# Side-chain changes in a nanobody against a Bacteroidota DNA repair protein

The target, a DNA repair protein from Bacteroidota: MDTQSKNIVSNKVAEIVLCYRPKVKLSQVPKITSSKEAYDVLLENWDKSKLQFVEQFKVMLLNRSNRVLGVVDVSTGGTSGTVADPKIIFAAAVKSNSSGMILVHNHPSGNRFPSNADNNLTERMVKLGKLMELPVLDHIIVTSESYYSYADEGGL

The starting nanobody, numbered sequentially along its chain: EVQLVESGGGLVQAGGSLRLSCAASGRTFSVDYMGWFRQAPGKERTFVARINVKTGREYYADSVKGRFTISRDNAKNTVYLQMNSLKPEDTAIYYCAAKEISLEEPIKDYWGQGTQVTVSS

Predicted starting complex, target first:
Amino acid sequence: MDTQSKNIVSNKVAEIVLCYRPKVKLSQVPKITSSKEAYDVLLENWDKSKLQFVEQFKVMLLNRSNRVLGVVDVSTGGTSGTVADPKIIFAAAVKSNSSGMILVHNHPSGNRFPSNADNNLTERMVKLGKLMELPVLDHIIVTSESYYSYADEGGL
Amino acid sequence: EVQLVESGGGLVQAGGSLRLSCAASGRTFSVDYMGWFRQAPGKERTFVARINVKTGREYYADSVKGRFTISRDNAKNTVYLQMNSLKPEDTAIYYCAAKEISLEEPIKDYWGQGTQVTVSS
Repeated sequence: MDTQSKNIVSNKVAEIVLCYRPKVKLSQVPKITSSKEAYDVLLENWDKSKLQFVEQFKVMLLNRSNRVLGVVDVSTGGTSGTVADPKIIFAAAVKSNSSGMILVHNHPSGNRFPSNADNNLTERMVKLGKLMELPVLDHIIVTSESYYSYADEGGL
Repeated sequence: EVQLVESGGGLVQAGGSLRLSCAASGRTFSVDYMGWFRQAPGKERTFVARINVKTGREYYADSVKGRFTISRDNAKNTVYLQMNSLKPEDTAIYYCAAKEISLEEPIKDYWGQGTQVTVSS
């Protein structure tokens, strides 16, 4: 057994730097105050080859003026449920200095209606968003021809 | 517990304006969102507008964006819906709603009794 090769200790540590590097002026990014506006931005920026092929979970990050700071790919591929790691979502939101978010995923089948797993994820993220002071504004399920908005349907 | 009372409904001509009010009472400090839904005869209740009562962030149904404005008076625990450029299709019962997000319990919804808005052509 060779325990000495596994016990190397160093006094050097990683430097962690927090920064956000936007590509465009804030005045030139979309402003979102309705589900339709969000859907239009999402559809224009979605890889169309994936929309009917694989489930993807994303988060749209907003500033206090409802301008889109970015859309973050959280996960690709799923089984019977929507799985999104809150640590990834909140890391992106904090790093971009967001003040709110829209949860997003597609249903490749074209069925825009939420599953029980989608509902459970939404409730969990709404509660976490309240704690983090990064509220969930909406959750949008995207298909190639339609969308479902939790906010529009009273579920959020 | 939260109680909601709407006022300001009525009959108005197309193109006209109306302002709805919703006064909240009870445990209002627990409320996170207030807003408006509407139900036309024979139709399902649909979203109109909501405001995060702590941040002031507004969110609208696409059909009313640009015509309706939601606002809140923090001192009065009252939310307003300013409805401009009214159309006959805006005719509905308008319900005030409030949402309480609790970490320990299911999210709670509170509803008012509704106020009738009728837009004549």

Every structure and every effect on binding described here comes from computation rather than experiment.

## Step 1: Arg57→Met

If Arg57→Met is engineered into the binder's CDR2, the target is predicted to find it a tighter partner. Arginine hydrogen-bonds to the target's Asn63, Asn66 and Ser99 and rests against Leu137. Methionine gives up those bonds but packs against Leu62, Arg64, Asn66, Ser99, Gly100 and Leu137, which suggests that a flexible, nonpolar chain suits this site. The binder's Asn52 and Thr55 also settle against target Pro135. This variant becomes the baseline, the best design so far.

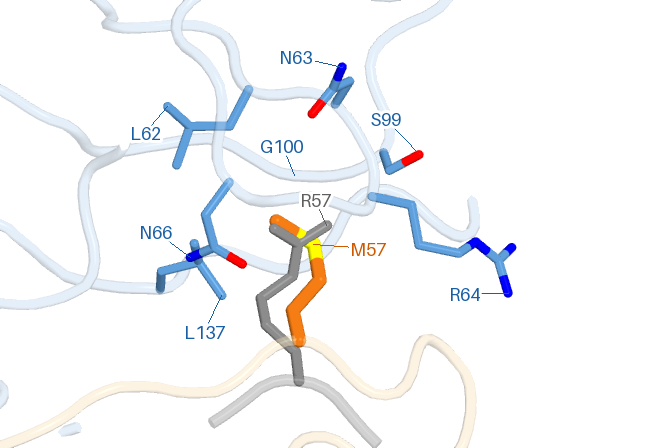
Arg57→Met near target Leu62, Asn66, Ser99 and Leu137, with the old side chain gray, the new one orange and the target's residues blue. Here and below, any dashes link polar atoms that lie close in one sampled model; the text counts only contacts that most of the models share.

## Step 2: Tyr33→His and Ile101→Ala

Set against the baseline, this variant is indistinguishable in predicted binding. In CDR1, His33 loses tyrosine's hydrogen bond to the target's Val136 backbone. In CDR3, Ala101 loses isoleucine's packing against target Val126, Lys127 and Lys130 but keeps its backbone bond to Lys130. New hydrogen bonds from the binder's Ser30 and Lys99 may compensate. The baseline stays.

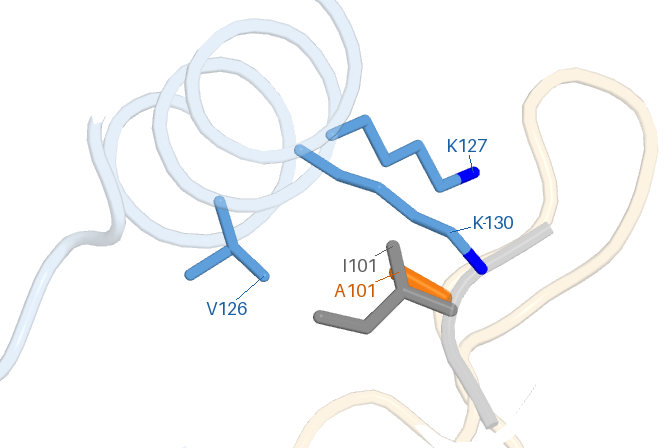
Ile101→Ala beside target Val126, Lys127 and Lys130.

## Step 3: Arg50→Glu and Lys54→Glu

When these CDR2 charge reversals are introduced, predicted binding declines sharply, and no reliable complex emerges. Arg50 donates hydrogen bonds to the backbone of target Leu137 and Leu156, which glutamate cannot do, whereas Lys54 only grazes target Arg64. Arg50 therefore seems the greater loss, although the pair does not separate the effects. Both changes are dropped.

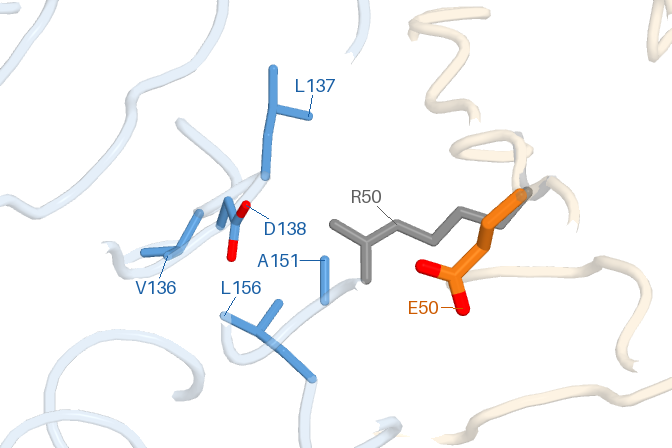
Arg50→Glu, laid onto the baseline's pose, near target Leu137, Asp138 and Leu156.

## Step 4: Tyr59→Asn and Ile101→Trp

After these changes, the binder shows a large loss in predicted affinity, and its placement becomes uncertain. Tyr59 in CDR2 packs against the target's Thr33, Ser34, Leu137 and Ala151 and hydrogen-bonds to Asp138 and the Ser35 backbone. Asparagine is probably too short to span this site, while Trp101 may crowd the target's helix at Lys127. Neither is kept.

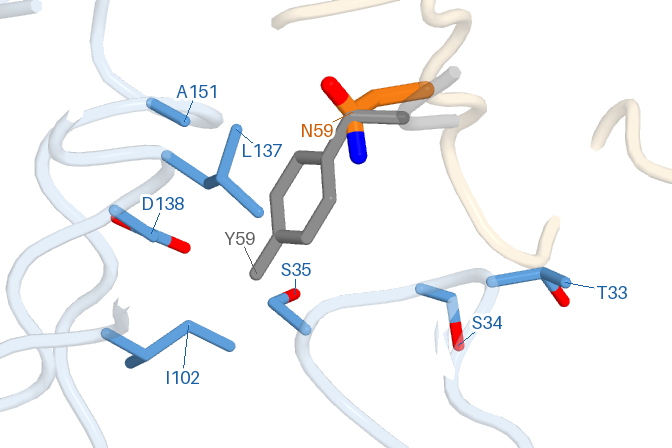
Tyr59→Asn among target Thr33, Ser34, Ser35, Leu137, Asp138 and Ala151.

## Step 5: Met57→Leu

With Met57→Leu, the target is expected to find the binder a looser partner. Leucine still touches target Arg64, Ser99 and Leu137, but no longer Leu62, Asn66 or Gly100. Both side chains are hydrophobic, so shape is the likely difference: unbranched methionine reaches where leucine cannot. Met57 stays.

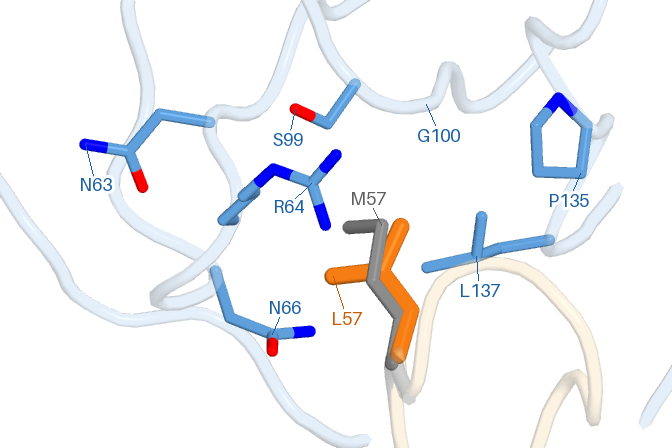
Met57→Leu near target Arg64, Asn66, Ser99, Gly100 and Leu137.

## Step 6: Glu58→Leu

The Glu58→Leu variant matches the baseline in computed binding. This CDR2 residue hydrogen-bonds to target Asn66 through its own backbone, and leucine does the same. The acidic side chain apparently contributes little, and the baseline is unchanged.

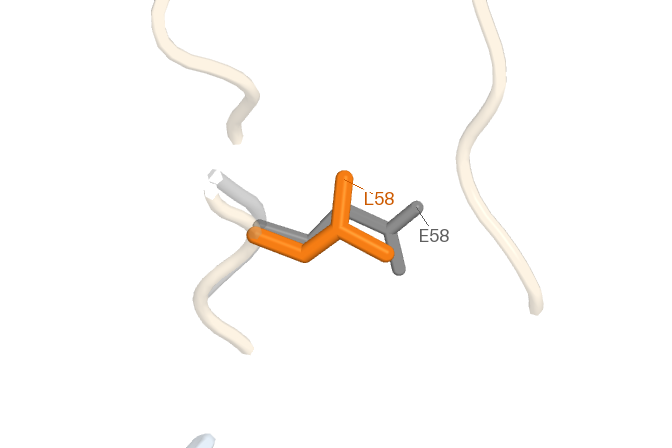
Glu58→Leu, with no target residue close enough to be drawn.

## Step 7: Ile101→Leu and Ile107→Asp

When both changes enter CDR3, modelled binding falls steeply, leaving no dependable pose. Leucine keeps position 101 nonpolar but alters its branching. Ile107 only brushes the target's Glu123, Val126 and Lys127, yet aspartate there could repel Glu123 or unsettle the loop. Either change may be responsible, and both are discarded.

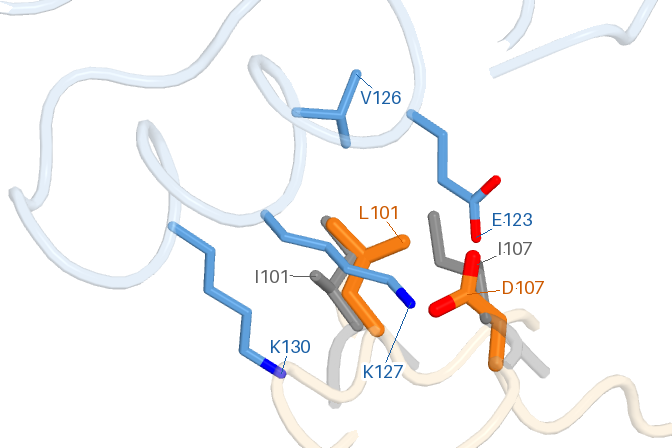
Ile101→Leu and Ile107→Asp beside target Glu123, Val126, Lys127 and Lys130.

## Step 8: Asp32→Trp and Arg50→Glu

After this pair, predicted affinity lies far below the baseline's, with no trustworthy pose. Tryptophan in CDR1 removes Asp32's salt bridge to target Lys130, and glutamate again removes Arg50's hydrogen-bond donors. The resemblance to step 3 points toward Arg50→Glu, though it is never tested alone. The baseline stands.

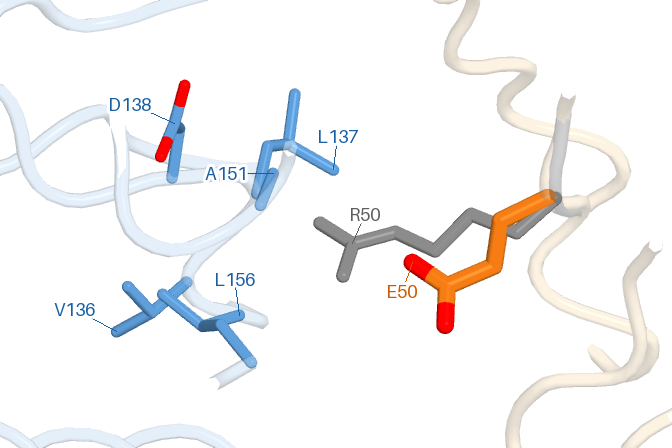
Arg50→Glu, superimposed on the baseline's pose, near target Val136, Leu137, Asp138 and Leu156.

## Step 9: Met57→Leu and Lys99→Asp

If these changes are engineered together, the target is predicted to hold the binder more loosely. Leu57 sheds the same contacts as in step 5. In CDR3, the short Asp99 scarcely reaches target Leu156, against which lysine packs. Since Met57→Leu alone is unfavorable, any added cost of Asp99 is unclear. Neither is kept.

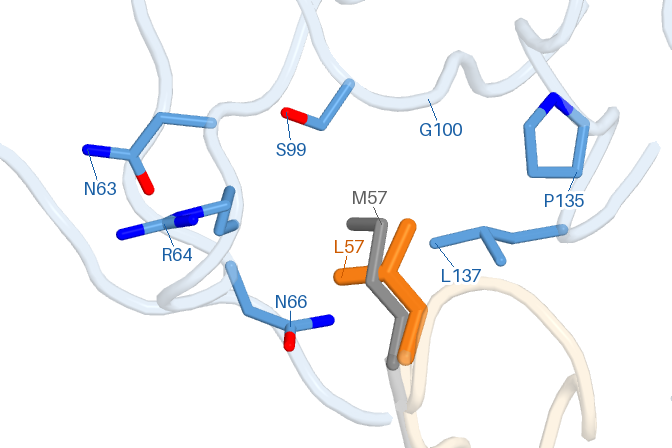
Met57→Leu beside target Arg64, Asn66, Ser99 and Leu137.

## Step 10: Tyr33→Trp and Tyr59→His

Compared with the baseline, this variant's predicted binding is about equal. Trp33 trades a hydrogen bond to the target's Val136 backbone for packing against Leu137. His59 loses tyrosine's hydrogen bonds but still lies against target Ser34, Asp138 and Ala151. A smaller ring may suffice there, or Trp33 may offset a loss. The baseline keeps both tyrosines.

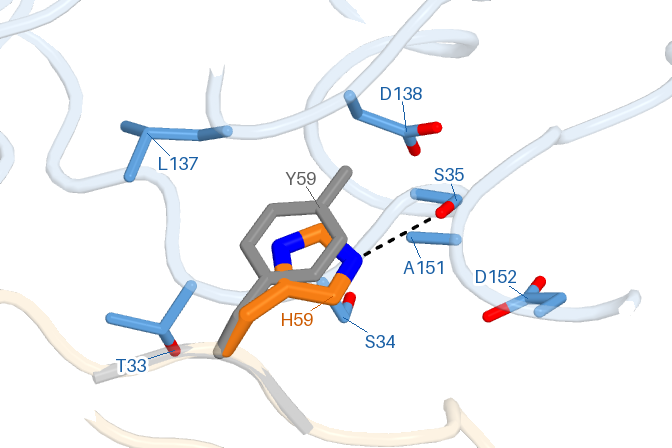
Tyr59→His near target Ser34, Asp138 and Ala151.

## Step 11: Asp32→Ala and Thr55→Ser

When these changes are introduced, computed binding holds steady. Ala32 still touches target Lys130 without the salt bridge, so that bridge seems dispensable here. In CDR2, Ser55 exchanges packing against target Pro135 for a backbone hydrogen bond to Arg64, and the binder's Lys54 gains a salt bridge to target Glu133. Gains may balance losses, and the baseline remains.

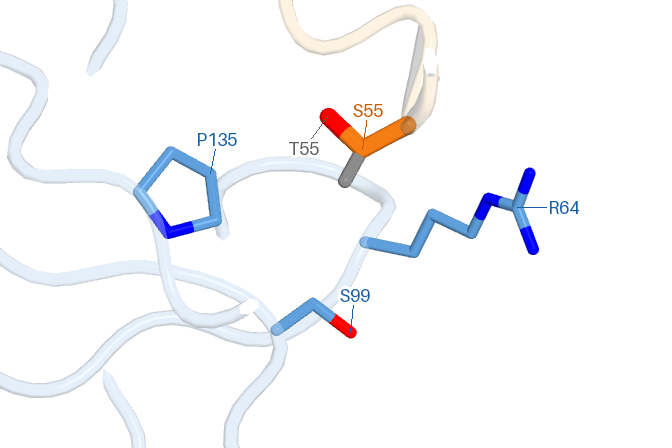
Thr55→Ser near target Arg64, Ser99 and Pro135.

## Step 12: Glu58→Thr and Lys99→Asp

After these changes, the binder suffers a large drop in predicted affinity and has no well-defined pose. The baseline contacts at stake are modest: Glu58's backbone bond to target Asn66 and Lys99's packing against target Leu156. They do not explain so large an effect, especially as Asp99 still allows a pose in step 9. Both changes are dropped.

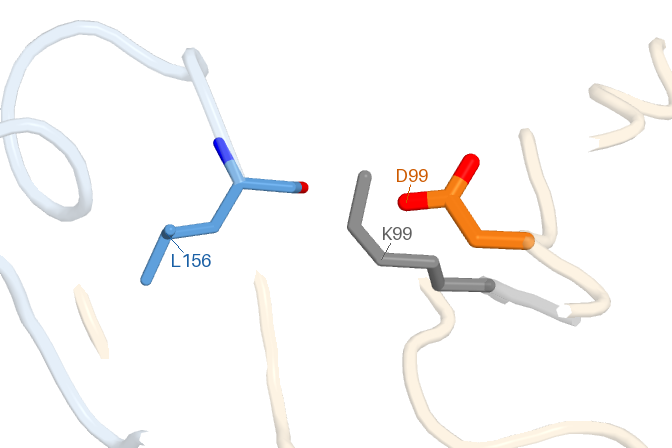
Lys99→Asp beside target Leu156.

## Step 13: Thr55→Ala and Glu104→Asp

With this pair built in, the target is predicted to find the binder a tighter partner. Ala55 leaves target Pro135 and forms a backbone hydrogen bond to Arg64, while CDR3 residue 104 makes no lasting contact in either form. Ser55 makes the same bond in step 11 without a net gain, so the contacts do not settle which change helps. Both enter the baseline.

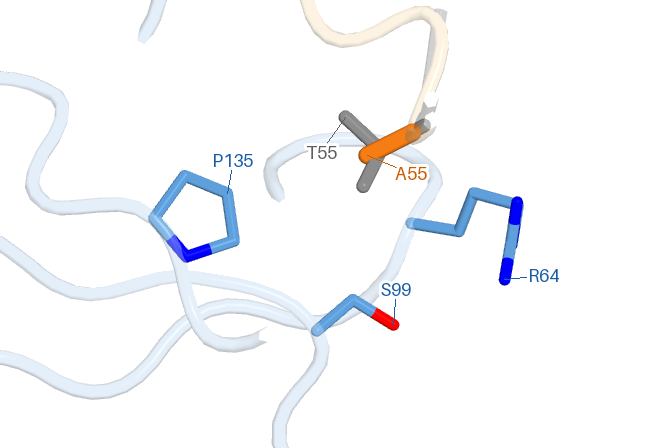
Thr55→Ala near target Arg64, Ser99 and Pro135.

## Step 14: Ala55→Thr and Glu58→Thr

Set against the new baseline, this variant is inferior in modelled binding. Thr55 keeps the bond to target Arg64 and regains Pro135, which the binder's Asn52 now loses. Thr58 keeps the backbone bond to target Asn66. These contacts explain little, though threonine's branching near the backbone could strain CDR2 at either position. Neither change is retained.

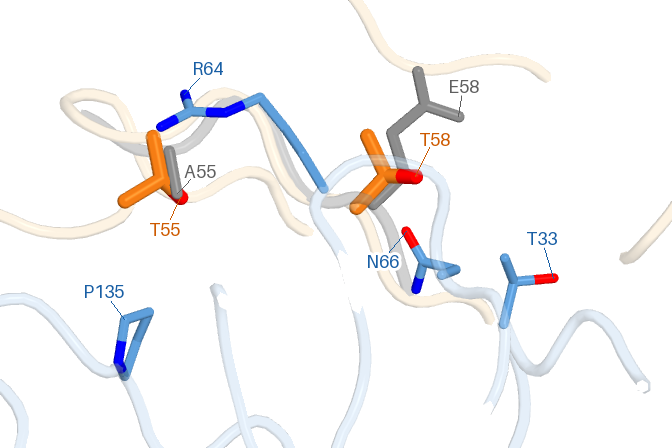
Ala55→Thr and Glu58→Thr near target Thr33, Arg64, Asn66 and Pro135.

## Step 15: Ile107→Tyr

When Ile107→Tyr is introduced, predicted binding declines severely. Isoleucine packs against target Val126, whereas tyrosine only skims it, Glu123 and Lys127. The binder's Glu105 also loses its backbone bond to target Lys127, and framework residues Phe37 and Phe47 lose target Gly154 and Ala151. Such scattered losses suggest that the ring disturbs how CDR3 and the whole nanobody sit. Ile107 stays.

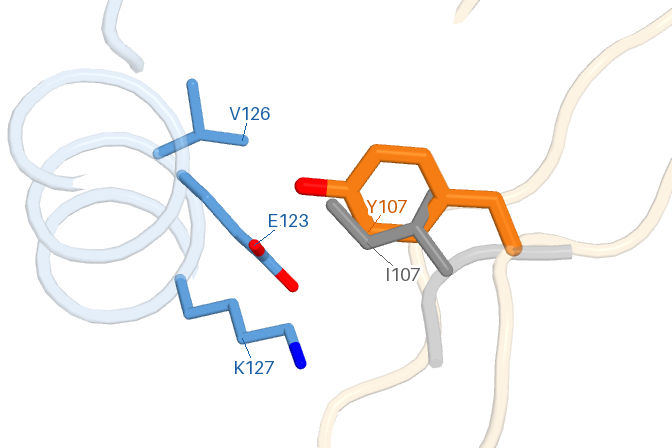
Ile107→Tyr beside target Glu123, Val126 and Lys127.

## Step 16: Ser30→Thr and Ile101→Arg

After these changes, computed affinity is much lower than the baseline's. Thr30 in CDR1 gains a backbone hydrogen bond to target Lys130. Arg101 keeps its own backbone bond and its contact with target Val126, but stops packing against Lys127 and Lys130. Alanine loses even more packing in step 2 with no net cost, so positive charge beside two lysines is the likelier problem. Both changes are discarded.

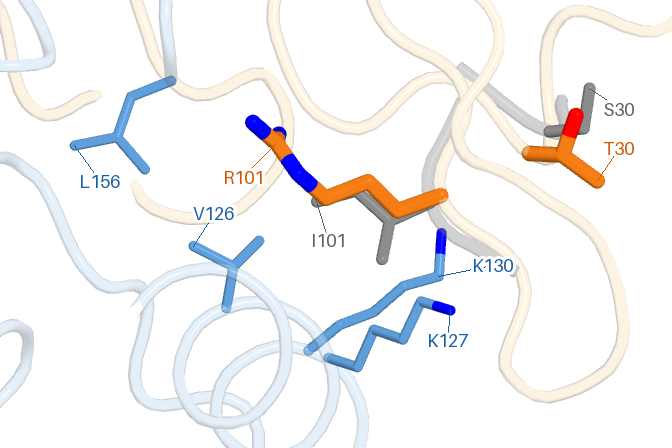
Ile101→Arg and Ser30→Thr near target Val126, Lys127, Lys130 and Leu156.

## Step 17: Tyr59→Asp and Ile101→Val

If both changes are made, the target is expected to find the binder a far looser partner. Val101 preserves isoleucine's contacts. Asp59 hydrogen-bonds to the target's Ser34 backbone but forfeits the ring's packing and brings negative charge close to target Asp138 and Asp152. Lost packing and repulsion at position 59 are the probable causes. The baseline is retained.

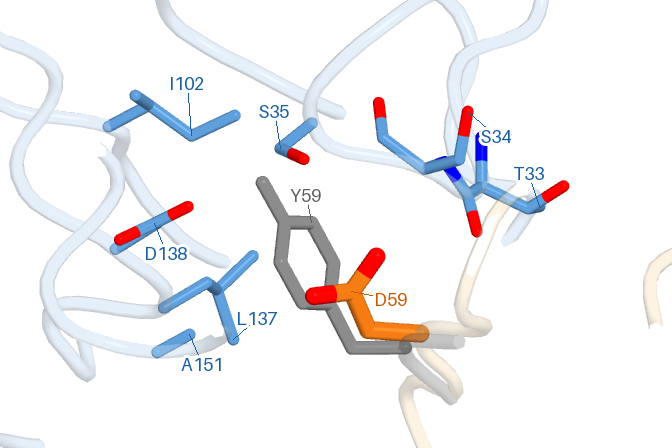
Tyr59→Asp among target Ser34, Ser35, Leu137, Asp138 and Ala151.

## Step 18: Asn52→Tyr and Ala55→Asn

Set against the baseline, this CDR2 variant is superior in predicted binding. Tyr52 packs against target Pro135 as asparagine does, but aromatic rings often pair well with proline. Asn55 replaces the bond to target Arg64 with one to the Ser99 backbone. The binder's Met57 also regains target Arg64, and its Asp62 hydrogen-bonds to target Ser34. Neither change can be credited alone, and both are kept.

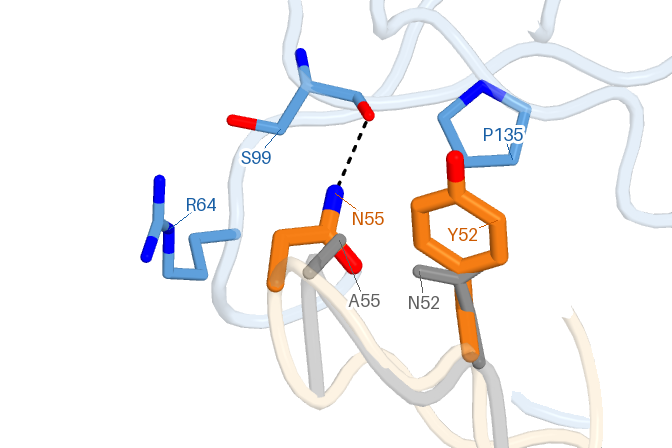
Ala55→Asn and Asn52→Tyr near target Arg64, Ser99 and Pro135.

## The resulting design

The best design overall comes from step 18: EVQLVESGGGLVQAGGSLRLSCAASGRTFSVDYMGWFRQAPGKERTFVARIYVKNGMEYYADSVKGRFTISRDNAKNTVYLQMNSLKPEDTAIYYCAAKEISLDEPIKDYWGQGTQVTVSS

It differs from the start by Asn52→Tyr, Thr55→Asn, Arg57→Met and Glu104→Asp. Its predicted binding is far stronger, and its interface is modelled with confidence.

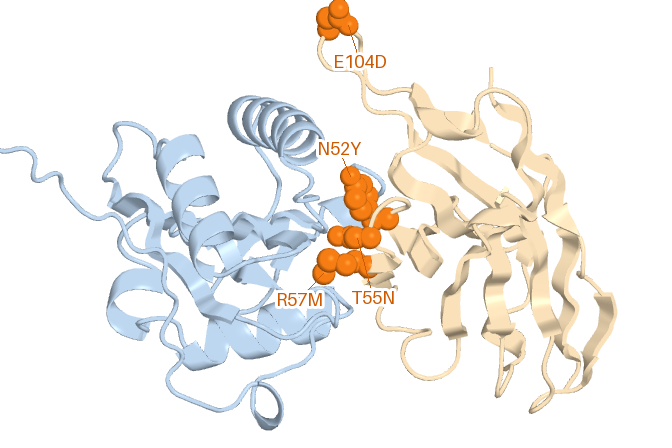
The final complex, with the target pale blue, the binder pale orange and the side chains that differ from the start as orange spheres.

## What this target wants from a binder

The predictions favor an interface centered on CDR2. Position 57 does best with methionine, whose flexible chain fits between the target's Leu62, Asn66 and Leu137 better than arginine or leucine. Position 59 appears to need a ring, with tyrosine adding hydrogen bonds to target Ser35 and Asp138. Arg50 offers a long, hydrogen-bonding side chain at target Leu156. Tyr52 and Asn55 are favored as a pair, facing target Pro135 and Ser99.

In CDR3, the predictions favor keeping isoleucine at 101 and 107, beside the target helix bearing Val126, Lys127 and Lys130, although Ala101 is tolerated in one pairing. The binder's framework extends the interface, with Phe37 and Phe47 packing against the target and Lys65 forming a salt bridge to target Glu37. Binder positions 32, 33 and 58 accept some substitution.

The clearest change to avoid is tyrosine at 107. Evidence from paired changes also argues against acidic residues at 50, 59 and 107, asparagine at 59, threonine at 58, and large or positively charged side chains at 101.